# Side-chain changes in a nanobody against an EthD domain-containing protein

Target, an EthD domain-containing protein from Actinomycetes: MTRSVLAVLARAVPGRLEEFRRWYDEVHIPELRSRYPEIVEVERHDVAKPTVDGVPEADGAPPGPDSVAIYLVEGSASDLWSRMSTDRTLSTSKAFDYSSVRVICGSG

Starting nanobody, numbered sequentially along the chain: QVQLQESGGGLVQPGGSLRLSCTASESVSSIQAEGWYRQISGKERELVARIDIAIDKIDYSDSVKGRFTITRDNTKNTVYLQMNSLKRGDTAVYYCNAGVFRGGRWRRIWGQGTQVTVSS

Predicted structure:
């Protein structure tokens, strides 16, 4: 029995961060863990974006993520991601910027 | 340590009924019973029924729709599977699962399984 890690980095649509967090925690993650029994553990963390002494970020820099969700997976994390990302039965949110998604698959 | 306790399995004739229940071994308010799976001998574990209480959605596998009903009793922290019109193909070990939320982390736990045998 092989365990792996799926990390999903994503950002909220500008101005909808609170809505994004609530939907992610209260709708999205519960739906995923119900649909995919290979998900053994889940935790999600807000990404901190502190302002460093009032210095503005460089103009035109790519926006960073707002969130990292970490899944402990029984089996292949990349196979799980393939199933999740093509599953049209999952709820969606207008607060979630789907173009921002980046994934990291760690094998155990 | 939290564990799930299934009960209600047994031997029944085709067309009969059984009611399975799944209860946490301790009264921990962070436990959410989520569904039932089964393992038919020689096959992989498959979904039977699940409740996603966050979005108030119940899913059944096609093979059990109209015959099985999943319900939840929040006051007893128990989930039930009512199985009617049982067929020989329903013979399997039935497992419930639940999640435990602690310290910002959700973790899946499984029951030990209860045998359902449909034969004449």
């Amino acid at each position: 029995m092989t365990r792996s890690v799926l990390a999903v980095l994503a950002r909220a649509v500008p101005g909808r961060l609170e809505e994004f967090r609530r939907w992610y925690d209260e709708v999205h993650i519960p739906e995923l863990r119900s649909r995919y029994p290979e998900i053994v553990e889940v935790e999600r963390h807000d990404v901190a974006k502190p302002t460093v002494d009032g210095v503005p970020e460089a103009d035109g820099a790519p926006p960073g993520p707002d969130s990292v969700a970490i899944y402990l997976v029984e089996g292949s994390a990349s196979d799980l991601w393939s199933r999740m990302s093509t599953d049209r039965t999952l709820s969606t949110s207008k607060a979630f910027d789907y173009s921002s998604v980046r994934v990291i698959c760690g094998s155990g | 340590q939290v564990q799930l306790q299934e009960s209600g399995g047994g031997l029944v004739q085709p067309g009969g009924s059984l009611r399975l229940s799944c209860t946490a071994s301790e009264s921990v308010s962070s436990i959410q019973a989520e569904g039932w799976y089964r393992q038919i001998s020689g096959k992989e574990r498959e979904l039977v029924a699940r409740i996603d209480i966050a979005i108030d959605k119940i899913d059944y596998s096609d093979s059990v729709k109209g015959r099985f009903t999943i319900t939840r009793d929040n006051t007893k922290n128990t989930v039930y599977l009512q199985m009617n019109s049982l067929k020989r193909g329903d013979t399997a070990v039935y497992y419930c699962n639940a999640g435990v939320f602690r310290g910002g982390r959700w973790r899946r736990i499984w029951g030990q399984g209860t045998q359902v045998t449909v034969s004449s």

All structures and effects on binding described here were computed, not measured.

## CDR2 and CDR3 along the target's helix and strand

The first variant combined D52T and R107Y. Binder Asp52 had rested against target Ser34, and binder Arg107 against target Glu41. The pair was predicted to hurt binding severely. No reliable pose emerged, and neither change could be blamed individually.

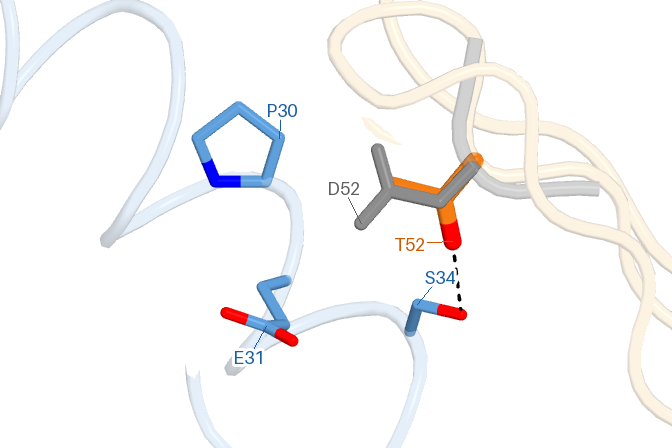
D52T near target Pro30, Glu31 and Ser34, with the old side chain gray, the new one orange and target residues blue. Here and below, any dashes link polar atoms that lie close in one sampled model; the text goes by what most predictions agree on, which may be fewer bonds.

A54R and G104I replaced binder Ala54, which touched target Pro30, and Gly104, which grazed target Val42 and Glu43. Predicted binding held about steady. Ile104 packed against target Glu43 and His45, but Arg54 found no stable partner, and binder Glu34 lost its salt bridge to target Arg33. Gains and losses may have cancelled, and the starting design was retained.

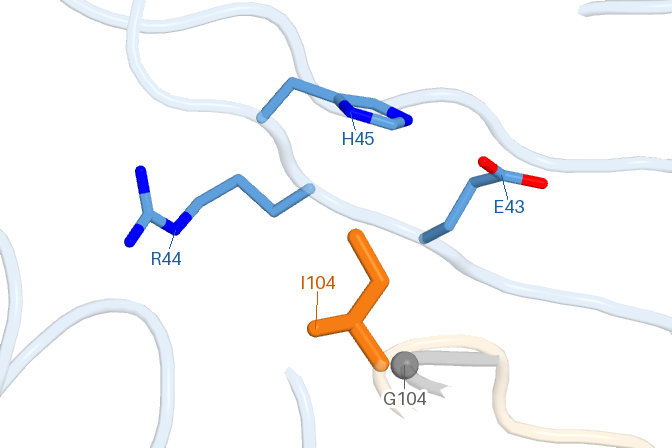
G104I beside target Glu43, Arg44 and His45.

G104N changed the same lightly contacting glycine on its own. Predicted affinity improved. Asn104 hydrogen-bonded to the backbone of target Arg44, and binder Arg108 gained a bond to the backbone of target Tyr36. The amide probably helped secure CDR3 along the strand, and this became the best design so far.

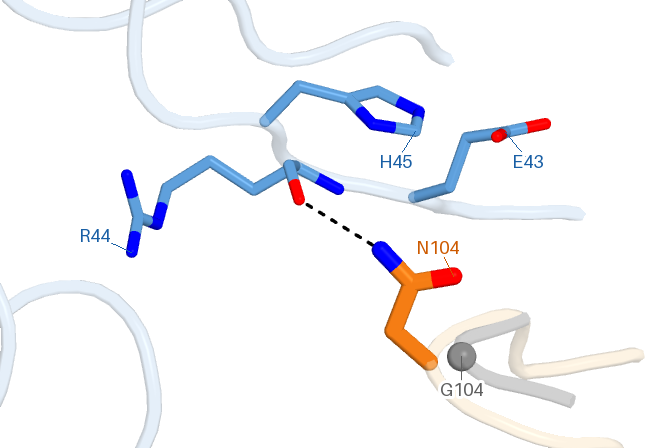
G104N beside target Glu43, Arg44 and His45.

## CDR3 against the target's loop and strand

R50K was paired with R108N. Binder Arg50 had hydrogen-bonded to the backbone of target Ser34 and lain near the like-charged Arg35. Binder Arg108 had bonded to the target backbone at Arg33, Tyr36, Pro37, Ile39 and Val40. The interface was predicted to bind far worse. No dependable pose was found, plausibly because asparagine could not span the arginine's network.

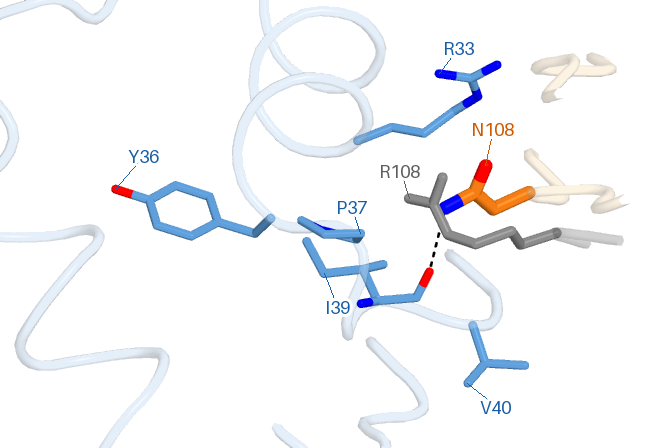
R108N with target Arg33, Tyr36, Pro37, Ile39 and Val40.

W106L and R108L replaced that same arginine and binder Trp106, which had packed against target Arg33, Ile39, Glu41 and Val42. These changes were predicted to hurt binding greatly, leaving the pose uncertain. Leucine offers less surface than tryptophan and no side-chain hydrogen bonds, so either loss could have mattered.

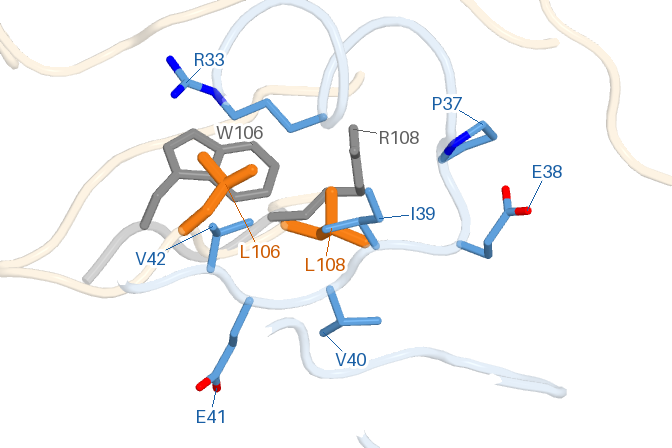
W106L and R108L overlaid on the earlier pose, near target Arg33 and Pro37 through Val42.

R108N was then tested alone, replacing the side chain that reached the target's loop backbone. Predicted binding was much lower, with no settled pose. This design evidently relied on Arg108, and its loss was enough to account for the earlier result with R50K.

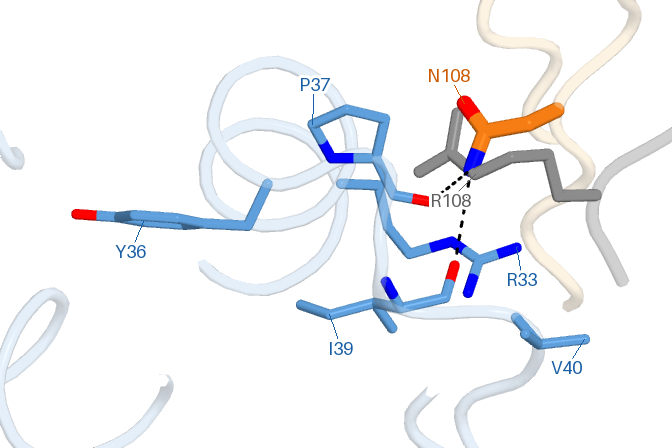
R108N near target Arg33, Tyr36, Pro37, Ile39 and Val40.

N104G and R108E removed the binder's amide bonded to target Arg44 and reversed the charge at binder position 108. Modelled affinity worsened sharply, and no credible pose remained. Since Gly104 had been tolerated at the start, the likelier cause was glutamate, which cannot donate hydrogen bonds to backbone carbonyls.

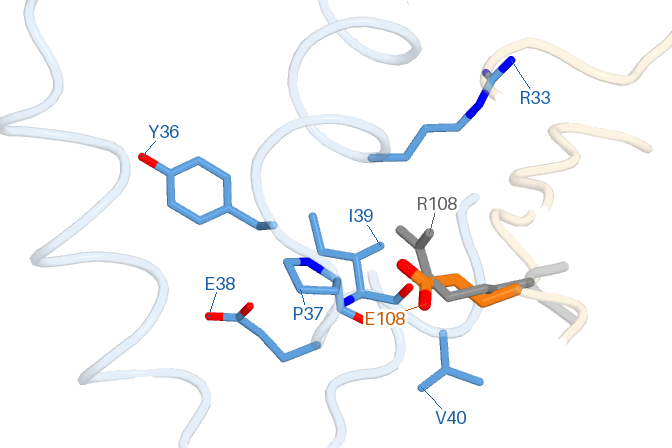
R108E overlaid on the earlier pose, near target Arg33 and Tyr36 through Val40.

R107G removed the binder side chain lying against target Glu41. The interface was expected to bind far worse, and its arrangement was unresolved. Losing a positive charge beside the glutamate, or loosening the CDR3 backbone, could explain this.

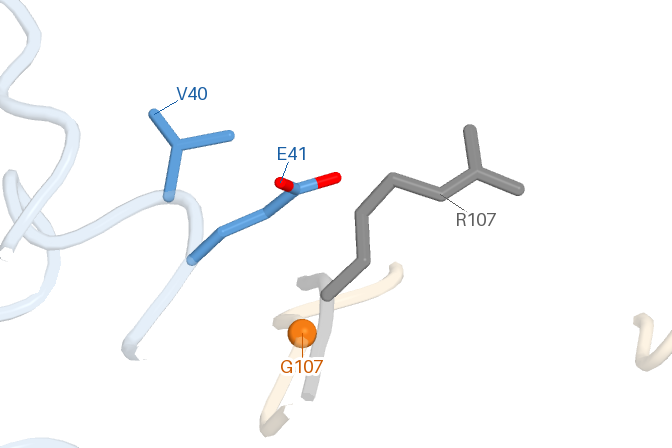
R107G beside target Val40 and Glu41.

W106Y and R107V altered the binder's tryptophan between the target's helix and strand, along with the arginine on target Glu41. The pair was predicted to hurt binding badly and gave no reliable pose. Keeping an aromatic ring did not suffice, although the missing arginine might alone have been responsible.

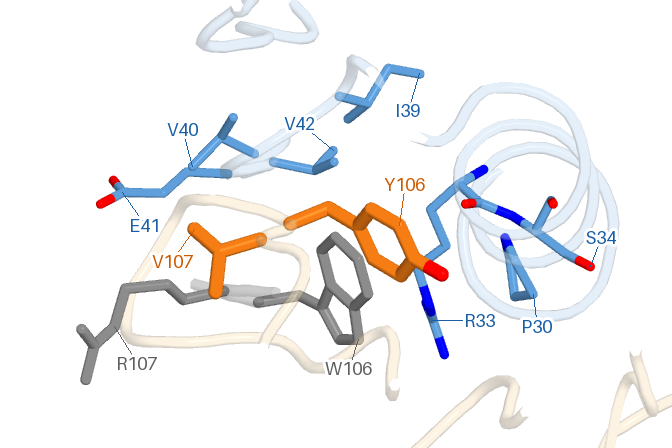
W106Y and R107V overlaid on the earlier pose, near target Pro30, Arg33, Ser34 and Ile39 through Val42.

R105L and R107Y replaced binder Arg105, salt-bridged to target Glu43, and Arg107, next to target Glu41. Computed binding was far lower, without a trustworthy pose. Two neutral side chains probably matched this acidic strand poorly.

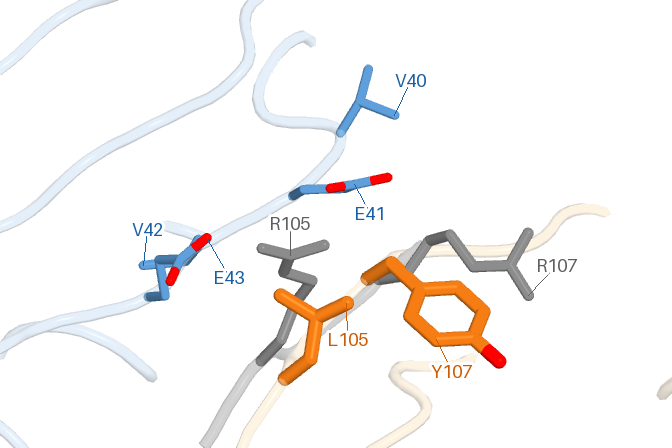
R105L and R107Y overlaid on the earlier pose, along target Val40 through Glu43.

R50K and R108G changed the binder arginines contacting target Ser34 and the loop after it. Predicted affinity worsened markedly, and no convincing pose appeared. Glycine left no side chain to reach the loop, consistent with the previous losses at binder position 108.

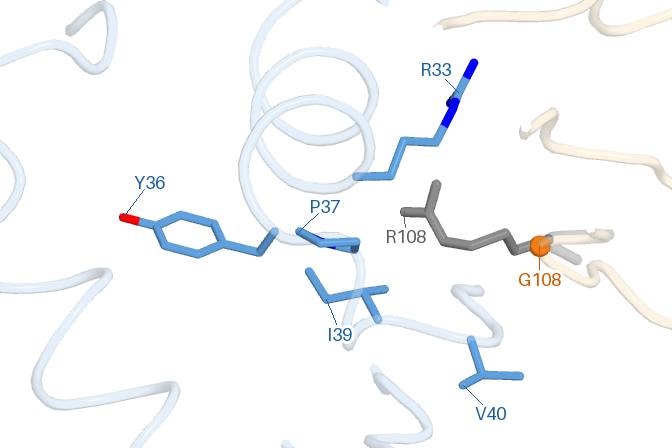
R108G overlaid on the earlier pose, near target Arg33, Tyr36, Pro37, Ile39 and Val40.

## Contacts around the target's helix

F101R was combined with R108N. Binder Phe101 had packed against target Arg33, while Arg108 held the target's loop backbone. The interface was predicted to bind better, and both changes entered the best design so far. The pose shifted, and Arg101 formed a salt bridge with target Asp25. Asn108 packed against target Arg33 and retained backbone bonds to Arg33, Ile39 and Val40, while binder Asn104 gained bonds to target Arg44 and His45.

Because R108N alone had been strongly unfavorable in the predictions, F101R made the difference, perhaps by anchoring a pose that suited the shorter asparagine. F101R was not tested with Arg108 in place.

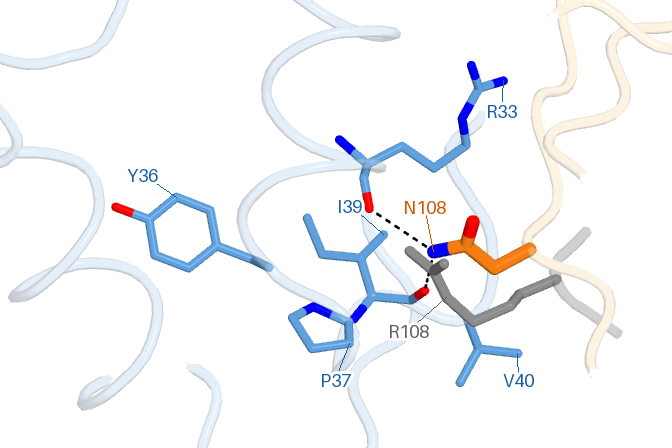
R108N among target Arg33, Tyr36, Pro37, Ile39 and Val40.

V28T and R50K followed. Binder Val28 had no persistent target contact, while Arg50 now bonded to target Ser34 and sat near the like-charged Arg33. The pair was predicted to help binding and was carried forward. Thr28 also made no steady contact, whereas Lys50 kept the Ser34 bond without the close approach to Arg33. Reduced repulsion was a plausible reason, though neither change was isolated.

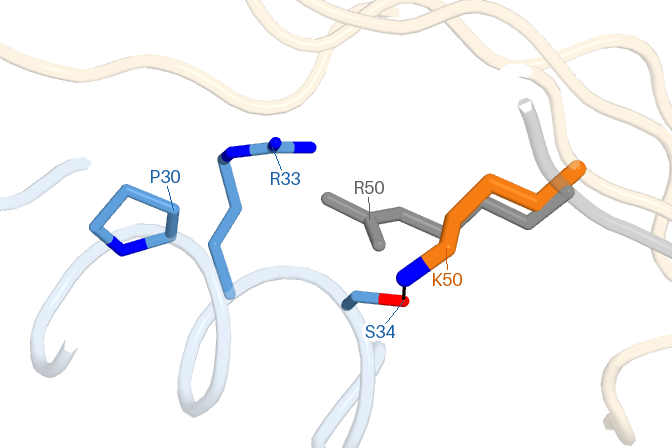
R50K near target Pro30, Arg33 and Ser34.

## CDR3 across the strand and target Arg33

N104D put a charge on the binder residue bonded to the backbone of target Arg44. Predicted binding was much lower, with no well-defined pose. Aspartate lacks the amide's hydrogen-bond donor and, unlike the neutral residues tolerated here, may have been repelled by target Asp25 or Glu43.

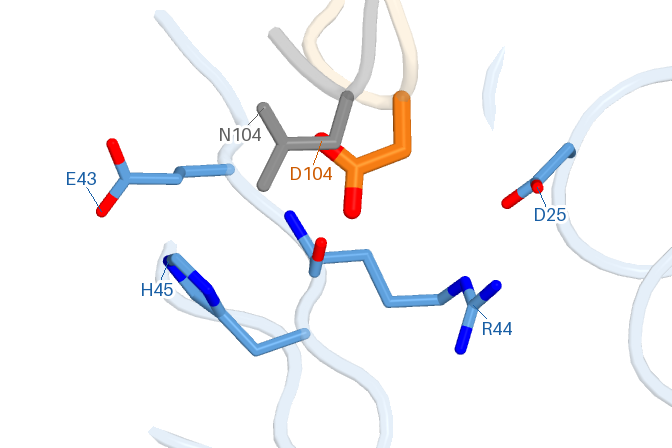
N104D overlaid on the earlier pose, near target Asp25, Glu43, Arg44 and His45.

N97Q lengthened a binder side chain that only brushed target Arg33. Expected affinity worsened. Gln97 remained marginal, and binder Glu34 regained its salt bridge to target Arg33. However, binder Tyr37 lost a hydrogen bond to target Ser34, and Arg107 lost the salt bridge it had formed with target Glu41, suggesting an indirect disturbance.

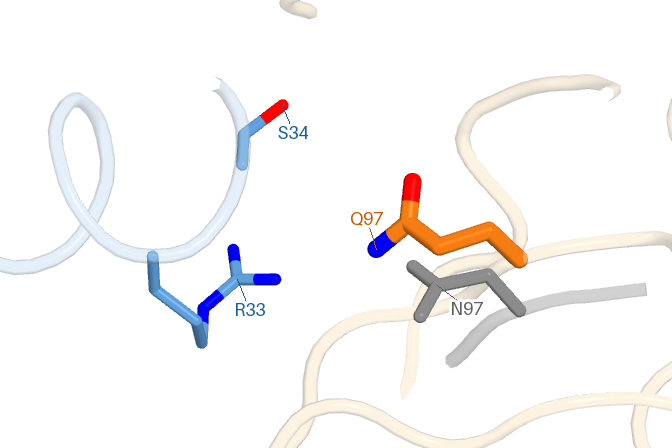
N97Q near target Arg33 and Ser34.

R105A and W106K replaced binder Arg105, salt-bridged to target Glu41 and Glu43, and Trp106, now packed against target Asp25, Ile29, Val42 and Arg44. The interface was predicted to bind far worse, and no reliable pose was obtained. The neighboring lysine apparently could not make up for the lost charge pairs and aromatic surface.

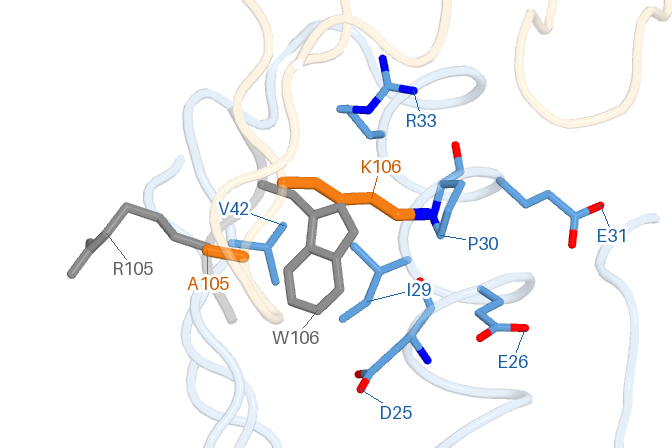
R105A and W106K overlaid on the earlier pose, near target Asp25, Ile29, Arg33 and Val42.

G99Y added a ring where binder Gly99 had scarcely reached target Arg33. The change was predicted to hurt binding substantially. Tyr99 packed against Arg33 and bonded to the backbone of target Ile39, but binder Tyr37 lost its bonds to target Ser34, and Trp106 lost contact with target Arg44. The added bulk probably displaced more useful contacts.

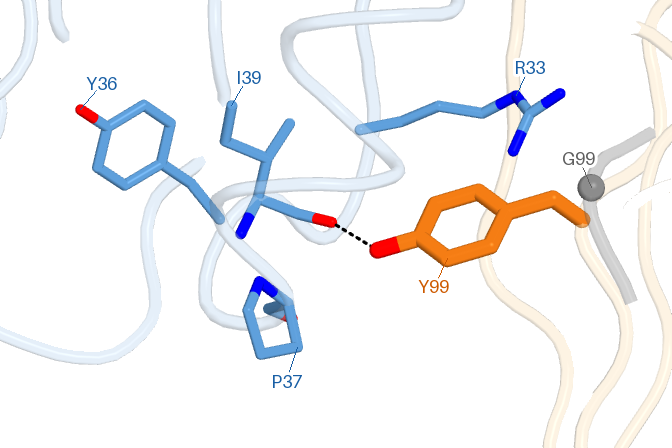
G99Y near target Arg33, Tyr36, Pro37 and Ile39.

G99Y was also paired with N108D, replacing that glycine and the binder asparagine bonded to target Arg33, Ile39 and Val40. Computed binding was far lower than for the best design so far. Tyr99 again packed against target Arg33, and Asp108 formed a salt bridge with it but lost the bonds to the Arg33 and Ile39 backbone. Binder Tyr37 let go of target Ser34 and Pro37. The new charge pair did not offset the apparent cost of Tyr99, and its own effect remained unknown.

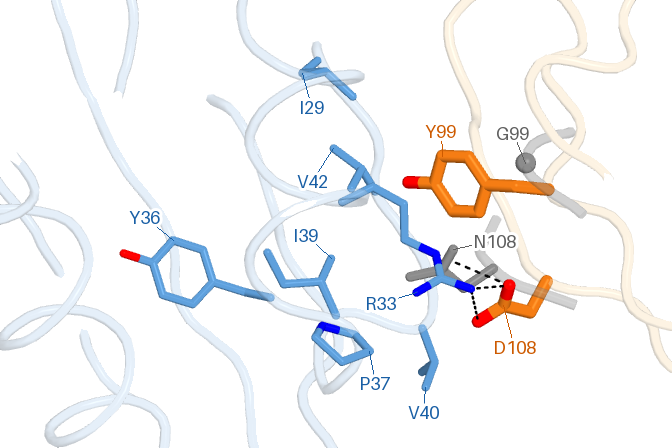
G99Y and N108D near target Ile29, Arg33, Pro37, Ile39 and Val40.

## The interface as a whole

The best design overall carried V28T, R50K, F101R, G104N and R108N. It had a confidently modelled interface and was predicted to bind far better than the starting nanobody.

Final sequence: QVQLQESGGGLVQPGGSLRLSCTASESTSSIQAEGWYRQISGKERELVAKIDIAIDKIDYSDSVKGRFTITRDNTKNTVYLQMNSLKRGDTAVYYCNAGVRRGNRWRNIWGQGTQVTVSS

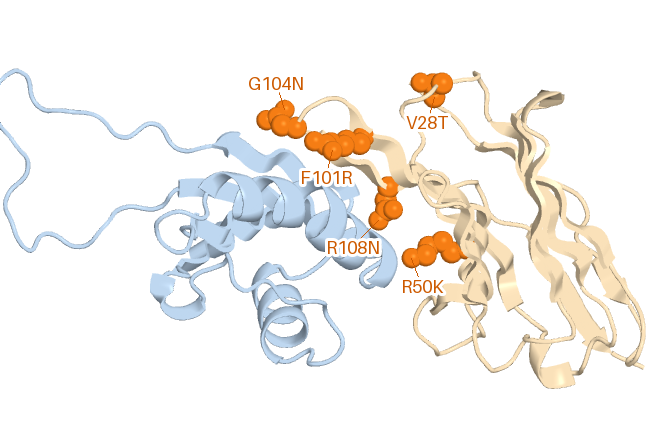
The final complex, with the target pale blue, the binder pale orange and side chains that differ from the start as orange spheres.

The predictions favored a CDR3 paired with the target's strand, with binder positions 104, 106 and 108 making backbone bonds to target Arg44, Val42 and Val40. They favored arginines at binder positions 101, 105 and 107, facing target Asp25, Glu41 and Glu43. Binder Trp106 supplied broad packing over target Ile29 and Val42, though it was never replaced alone.

Binder position 104 did best with asparagine. Position 108 appeared to need a hydrogen-bond donor for the target's backbone: arginine in the original pose, or asparagine when Arg101 was present. At the edges, binder Tyr37 and Lys50 bonded to target Ser34, binder Tyr37 and Trp110 covered target Pro37, and binder Glu44 paired with target Arg83.

The predictions disfavored aspartate at binder position 104, removing the positive charges facing the acidic strand, and adding bulk at positions 97 and 99, where new contacts came at the expense of established ones.